The target was the reductase subunit of a flavin-dependent monooxygenase from Actinomycetes. The binding site spanned several strands, their neighboring loops and a short stretch of helix, and was rich in glycine, alanine, serine and threonine. All structures and outcomes described here were computed, and none was measured.

Target sequence: MATKIIENRYGERNKEVSERYLRDVFGSFVTGVTVVTAATGDGFAGFTVNSFTSVSLSPPIVLFCADLGSATATRIEGSGAFAVNILGRHQKELSDRFCTSGCDRFSGVEVASAATGAPILHDALAYVDCELDGAATAGDHRILLGRVLSAGRLCDDKEPLAFYQGGYR

Starting design, an 83-residue minibinder: NEDYVPLPLKEAQERGHRFALPRIKRLLREKLKKMSREEIEELLEEKKEALKENEKNKDMEPLSKRMRKEYLEAEIKEIEKAL

The binder met the site with its N-terminal loop and helices 1 and 3. Each mutant was made from the best design so far and compared with it.

## Mutant 1

H17F+I24G+E49K+M67L was predicted to bind far worse. In helix 1, His17 had hydrogen-bonded to the backbone of target Gly41, and Ile24 had rested on target Thr40 and Ser79. Binder Met67 had only grazed the site, and Glu49 had no stable contact. The mutant could not be placed reliably, leaving the cause unresolved.

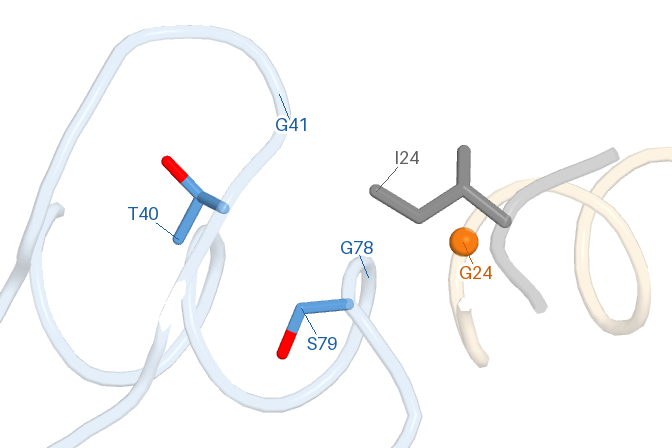
I24G overlaid on the earlier pose, with the old side chain gray, the new residue orange and target Thr40, Gly41, Gly78 and Ser79 blue. In every panel, a dashed line is a polar contact in that particular model; the text goes by what most predictions agree on, which may be fewer bonds.

## Mutant 2

V5W+L9M+A20N+R23Y was strongly disfavored by the calculation, and no dependable complex emerged. Binder Arg23, in helix 1, had hydrogen-bonded to the backbones of target Ser79 and Thr116, a bridge that tyrosine probably could not reproduce. The replacements also altered Leu9, against target Phe44 and Phe106; Ala20, against target Ala39; and the peripheral Val5.

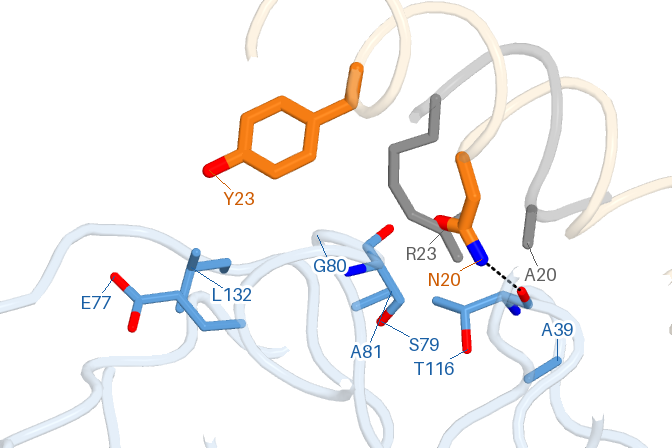
R23Y and A20N near target Ala39, Ser79 and Thr116.

## Mutant 3

With Q13W alone, computed binding went down sharply. Gln13 in helix 1 had lain against target Phe44. Although tryptophan can stack on phenylalanine, the binder's placement became uncertain, suggesting that the large indole did not fit.

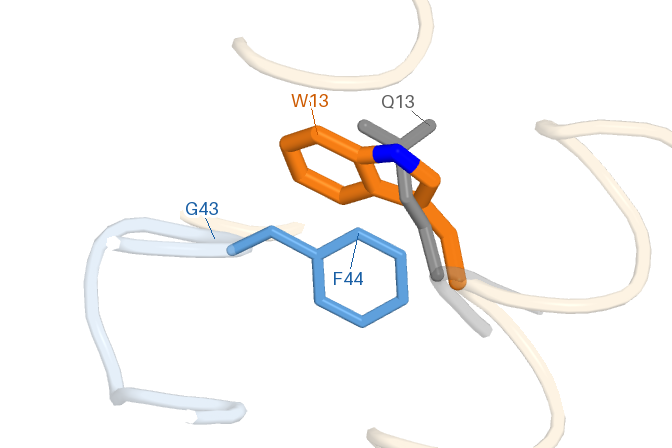
Q13W beside target Gly43 and Phe44.

## Mutant 4

R23K+R68L was far less likely to bind, by the model, and its position was unresolved. Lysine kept the charge of binder Arg23 but lacked its broad array of hydrogen-bond donors. Leucine in helix 3 could not preserve the salt bridge from Arg68 to target Asp42. Either change could have contributed.

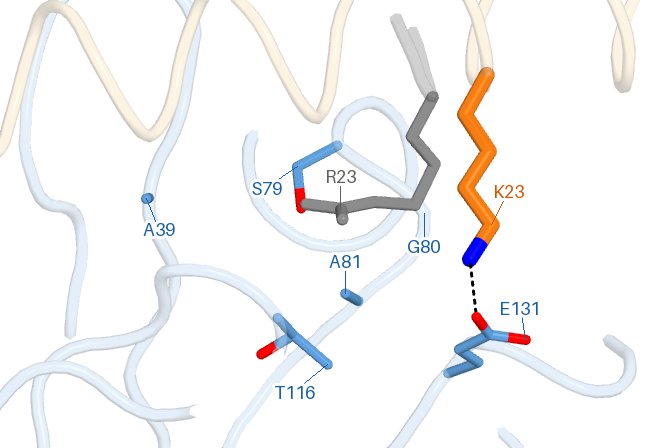
R23K near target Ser79, Thr116 and Glu131.

## Mutant 5

P6I+A12K+R15M+R68F was expected to reduce affinity greatly. Binder Pro6 had contacted target Glu110 and His122, Ala12 had sat against target Phe44, and Arg15 had brushed target Ser113. Lysine may have crowded Phe44, and binder position 68 lost its charge, but no reliable complex was available to separate these effects.

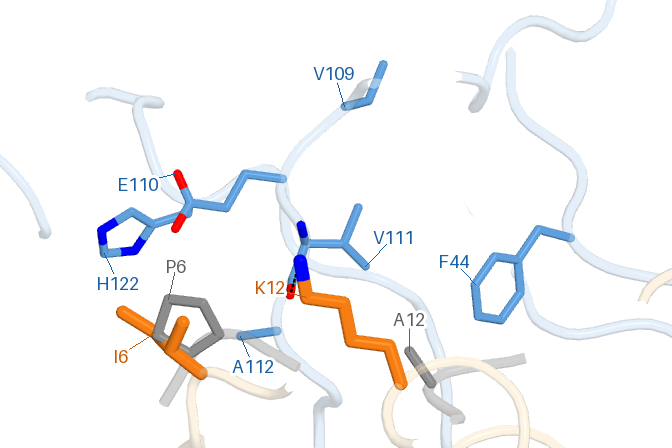
A12K and P6I with target Phe44, Glu110 and His122.

## Mutant 6

I24R was predicted to bind worse. Arginine exchanged isoleucine's packing against target Thr40 and Ser79 for a hydrogen bond to the Gly78 backbone. Binder His17 lost its bond to target Gly41, and Arg23 its contact with target Gly80, suggesting that the long side chain disturbed the seating of helix 1.

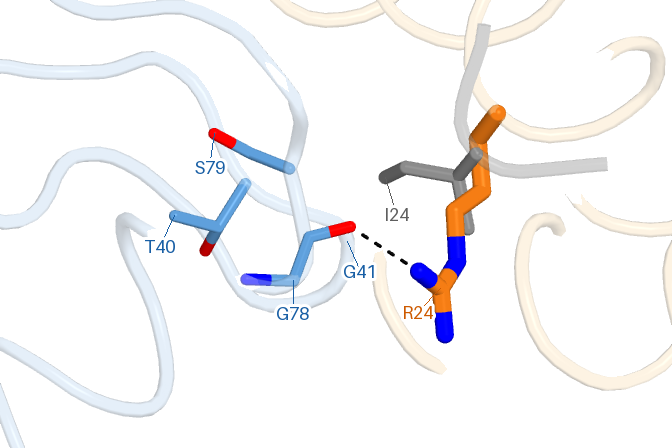
I24R among target Thr40, Gly41, Gly78 and Ser79.

## Mutant 7

The calculation strongly disfavored F19W. Phe19 in helix 1 had covered target Ala115, Thr116 and Gly117. Tryptophan left the binding mode undefined, perhaps because its larger ring held the helix away from these small residues.

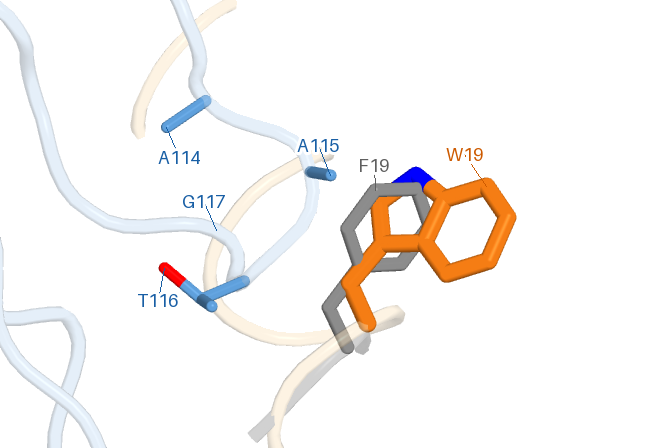
F19W beside target Ala115, Thr116 and Gly117.

## Mutant 8

Computed binding fell steeply with L7D+R23V, and no trustworthy arrangement was found. Binder Leu7 had made a main-chain hydrogen bond with target Val111, which aspartate could in principle retain. Valine, however, could make none of the side-chain hydrogen bonds of binder Arg23, a plausible but unisolated cause.

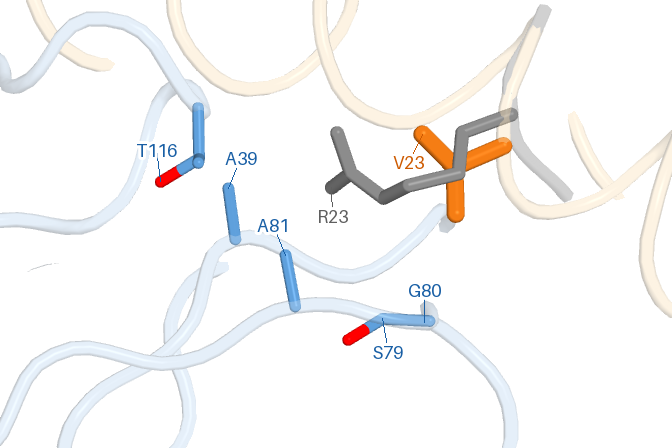
R23V overlaid on the earlier pose near target Ala39, Ser79 and Thr116.

## Mutant 9

R23K+L27F was predicted to bind much worse. Leu27, one helical turn beyond binder Arg23, had only skimmed target Gly78, Ser79 and Gly80. Added bulk there may have compounded the loss of arginine's bonds, although the complex was too uncertain to tell.

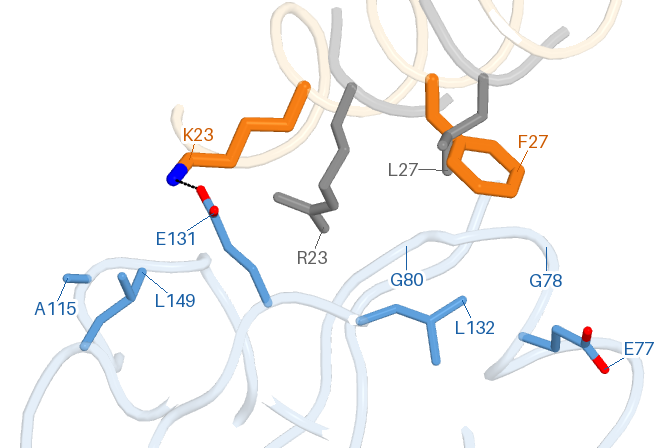
R23K and L27F near target Gly78, Gly80 and Glu131.

## Mutant 10

By the model, F19Y+A20R was far less likely to bind. Both replacements enlarged the contact face of helix 1, and the binder had no well-defined placement. Arginine may have lacked room where Ala20 had met target Ala39, while tyrosine added a hydroxyl to the ring facing target Thr116.

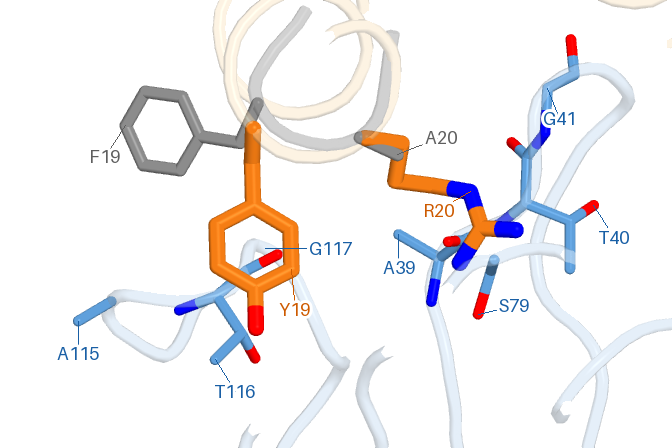
F19Y and A20R overlaid on the earlier pose near target Ala39, Thr40 and Thr116.

## Mutant 11

F19I+R68A was predicted to bind better and became the best design so far. Ile19 kept contact with target Thr116 and Gly117 but not Ala115. Ala68 still touched target Asp42 without the salt bridge, and binder His17 lost its bond to target Gly41. These losses did not explain the gain, but they showed that the aromatic ring and salt bridge were dispensable in this combination.

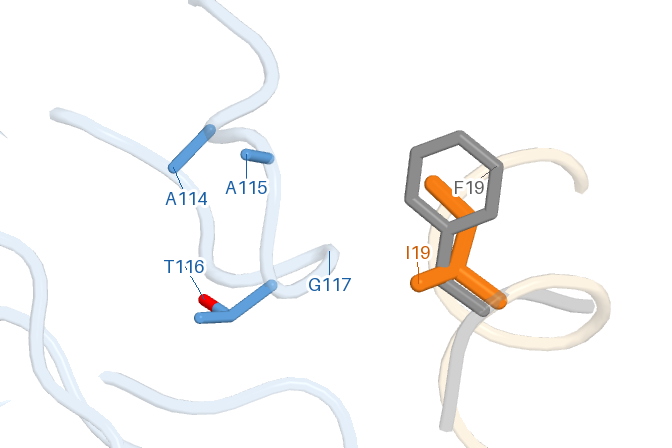
F19I beside target Ala115, Thr116 and Gly117.

## Mutant 12

Q13M+R23I+A68K+Y71H was expected to reduce affinity severely. Isoleucine removed the hydrogen-bonding group of binder Arg23, while the other replacements changed residues facing target Phe44, Asp42 and Gly41, respectively. Without a credible complex, their contributions remained unclear.

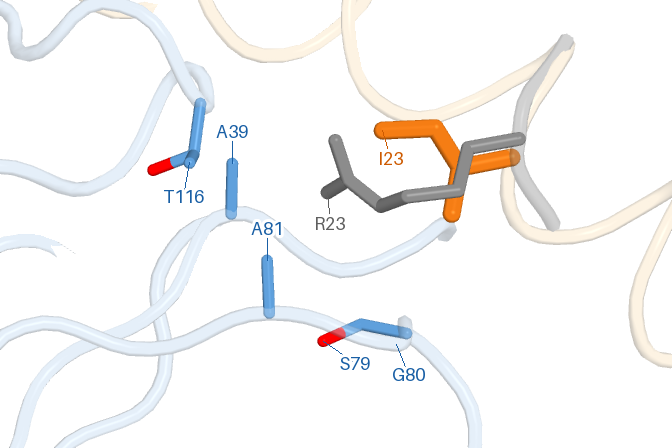
R23I overlaid on the earlier pose near target Ser79, Gly80 and Thr116.

## Mutant 13

Y4V+P6L+I19Y+R23M was heavily disfavored by the calculation and could not be positioned reliably. In the binder's N-terminal loop, Tyr4 had spanned target Ala112, Ala114, Ile120 and Tyr127, a patch probably too broad for valine. The mutant also gave up Pro6, restored a ring at position 19 and lost the Arg23 donors, so several causes were possible.

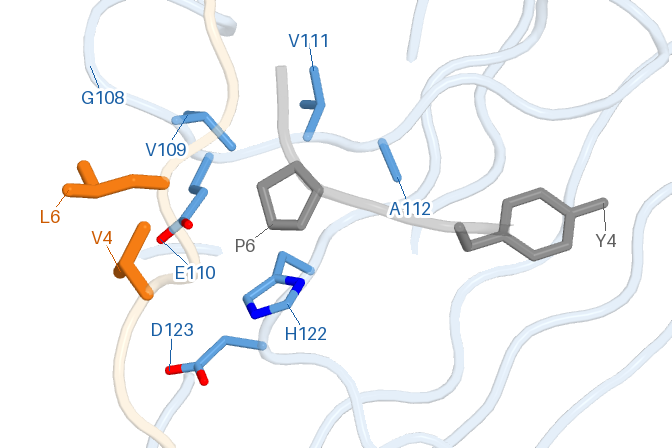
Y4V and P6L overlaid on the earlier pose near target Glu110, Ala112 and His122.

## Mutant 14

A12W+R23L sent computed binding far down, with no settled binding mode. Tryptophan may have overfilled the space between binder position 12 and target Phe44, and leucine's side chain could not bond to the backbones of target Ser79 and Thr116.

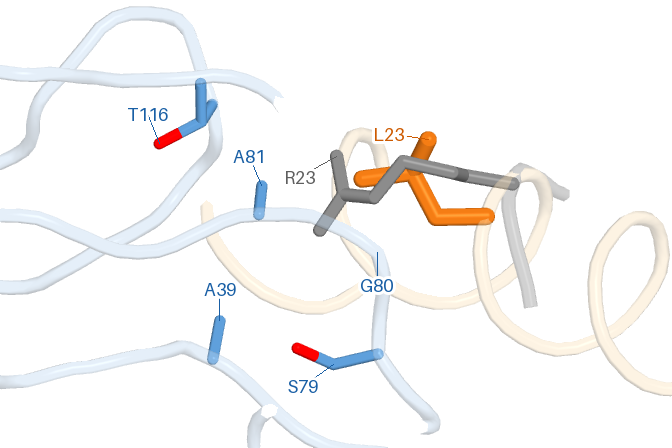
R23L overlaid on the earlier pose near target Ser79, Ala81 and Thr116.

## Mutant 15

R23K+I24V was predicted to bind worse. Lys23 touched target Gly80 and formed a salt bridge with Glu131, but lost both backbone hydrogen bonds. Val24 made only glancing contact. Binder His17 regained its bond to target Gly41, Ala20 reached target Thr40 and Tyr71 reached target Asp42, while binder Asn1 lost its bond to target Tyr127. The gains apparently did not compensate for losing arginine.

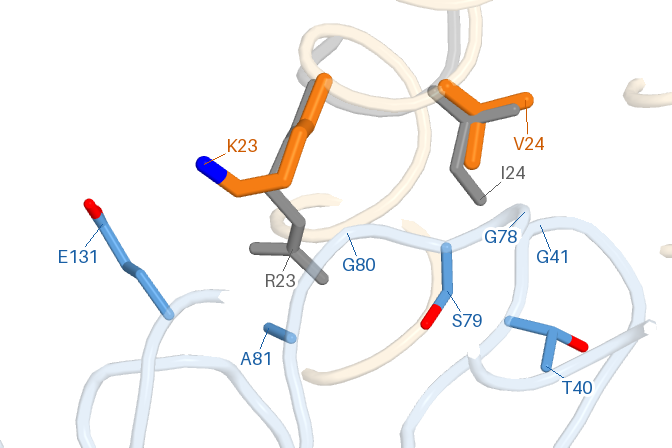
R23K and I24V with target Thr40, Ser79, Gly80 and Glu131.

## Mutant 16

I24G was favored by the calculation and was carried forward. Glycine gave up the packing against target Thr40 and Ser79 and merely grazed Gly78, but its neighbors gained contacts. Binder His17 bonded to the backbone of target Gly41, Ala20 met target Thr40, and Arg23 added a bond to the backbone of target Ala39. The bond from binder Asn1 to target Tyr127 was lost.

Removing the side chain probably let helix 1 settle closer. Mutant 1 had also contained I24G, so its outcome likely reflected the accompanying replacements or the different parent design.

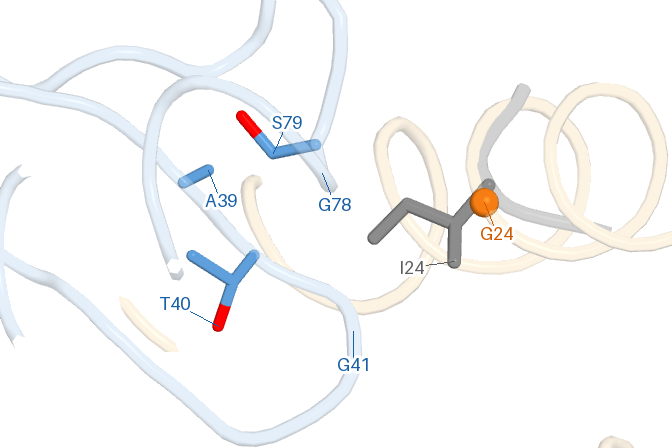
I24G near target Ala39, Thr40, Gly41, Gly78 and Ser79.

## Mutant 17

N1S+P6I+E61K+I79L was expected to enhance affinity, and all four replacements were kept. Lys61, in a binder loop, formed a salt bridge with target Asp104, where the like-charged glutamate had made no stable contact. Ile6 retained contact with target His122 but not Glu110. Binder Tyr4 gained packing and a hydrogen bond with that histidine, while Leu7 lost its main-chain bond to target Val111. Binder positions 1 and 79 had no lasting contacts before or after. The new charge pair and the adjusted N-terminal loop were both plausible contributors, but neither was tested alone.

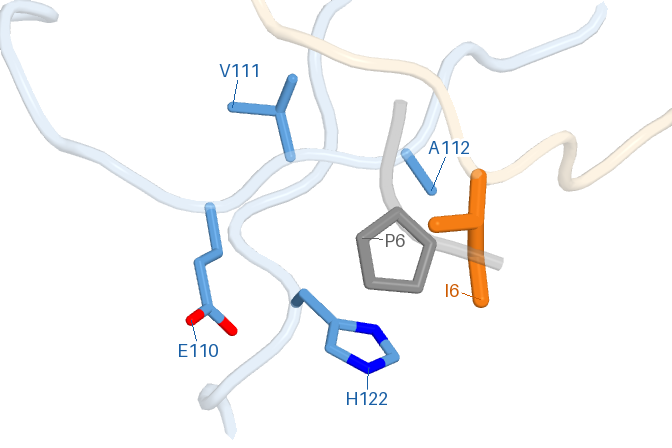
P6I beside target Glu110, Val111, Ala112 and His122.

## The resulting design

Mutant 17 was the best design overall. It carried N1S+P6I+F19I+I24G+E61K+R68A+I79L and was predicted to bind far better than the starting design, with a confidently modelled interface.

Final sequence: SEDYVILPLKEAQERGHRIALPRGKRLLREKLKKMSREEIEELLEEKKEALKENEKNKDMKPLSKRMAKEYLEAEIKELEKAL

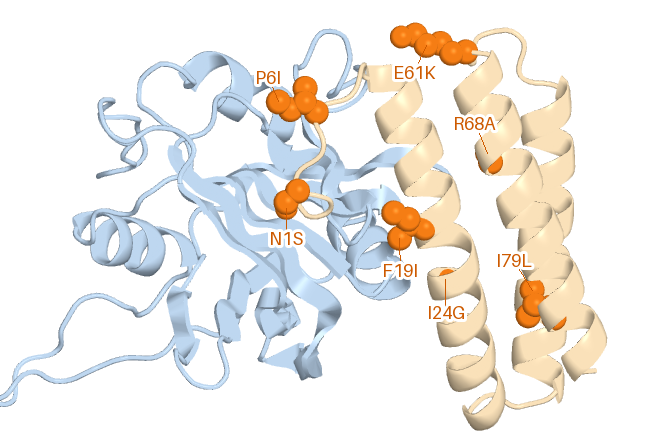
The final complex, with the target pale blue, the binder pale orange and side chains that differ from the start as orange spheres.

The predictions favored a binder whose helix 1 lay close to the target's exposed backbone. Arginine at position 23 appeared central, donating hydrogen bonds to target Ala39, Ser79 and Thr116. Every mutant that replaced it, even with lysine, was disfavored, although each carried other replacements too. Around it, the preferred design had compact residues: Ile19 on target Thr116 and Gly117, Ala20 on target Ala39 and Thr40, and glycine at position 24. Binder Leu9, Ala12 and Gln13 surrounded target Phe44, and His17 bonded to the backbone of target Gly41.

At the edges, the favored design placed aromatic Tyr4 and hydrophobic Ile6 against target His122, positively charged Lys61 opposite target Asp104, and Met67 and Tyr71 against target Asp42, where a salt bridge was not required. The predictions argued most directly against tryptophan at binder positions 13 and 19 and arginine at 24, and, from combined replacements only, against enlarging Ala12 or Ala20 or giving up Arg23.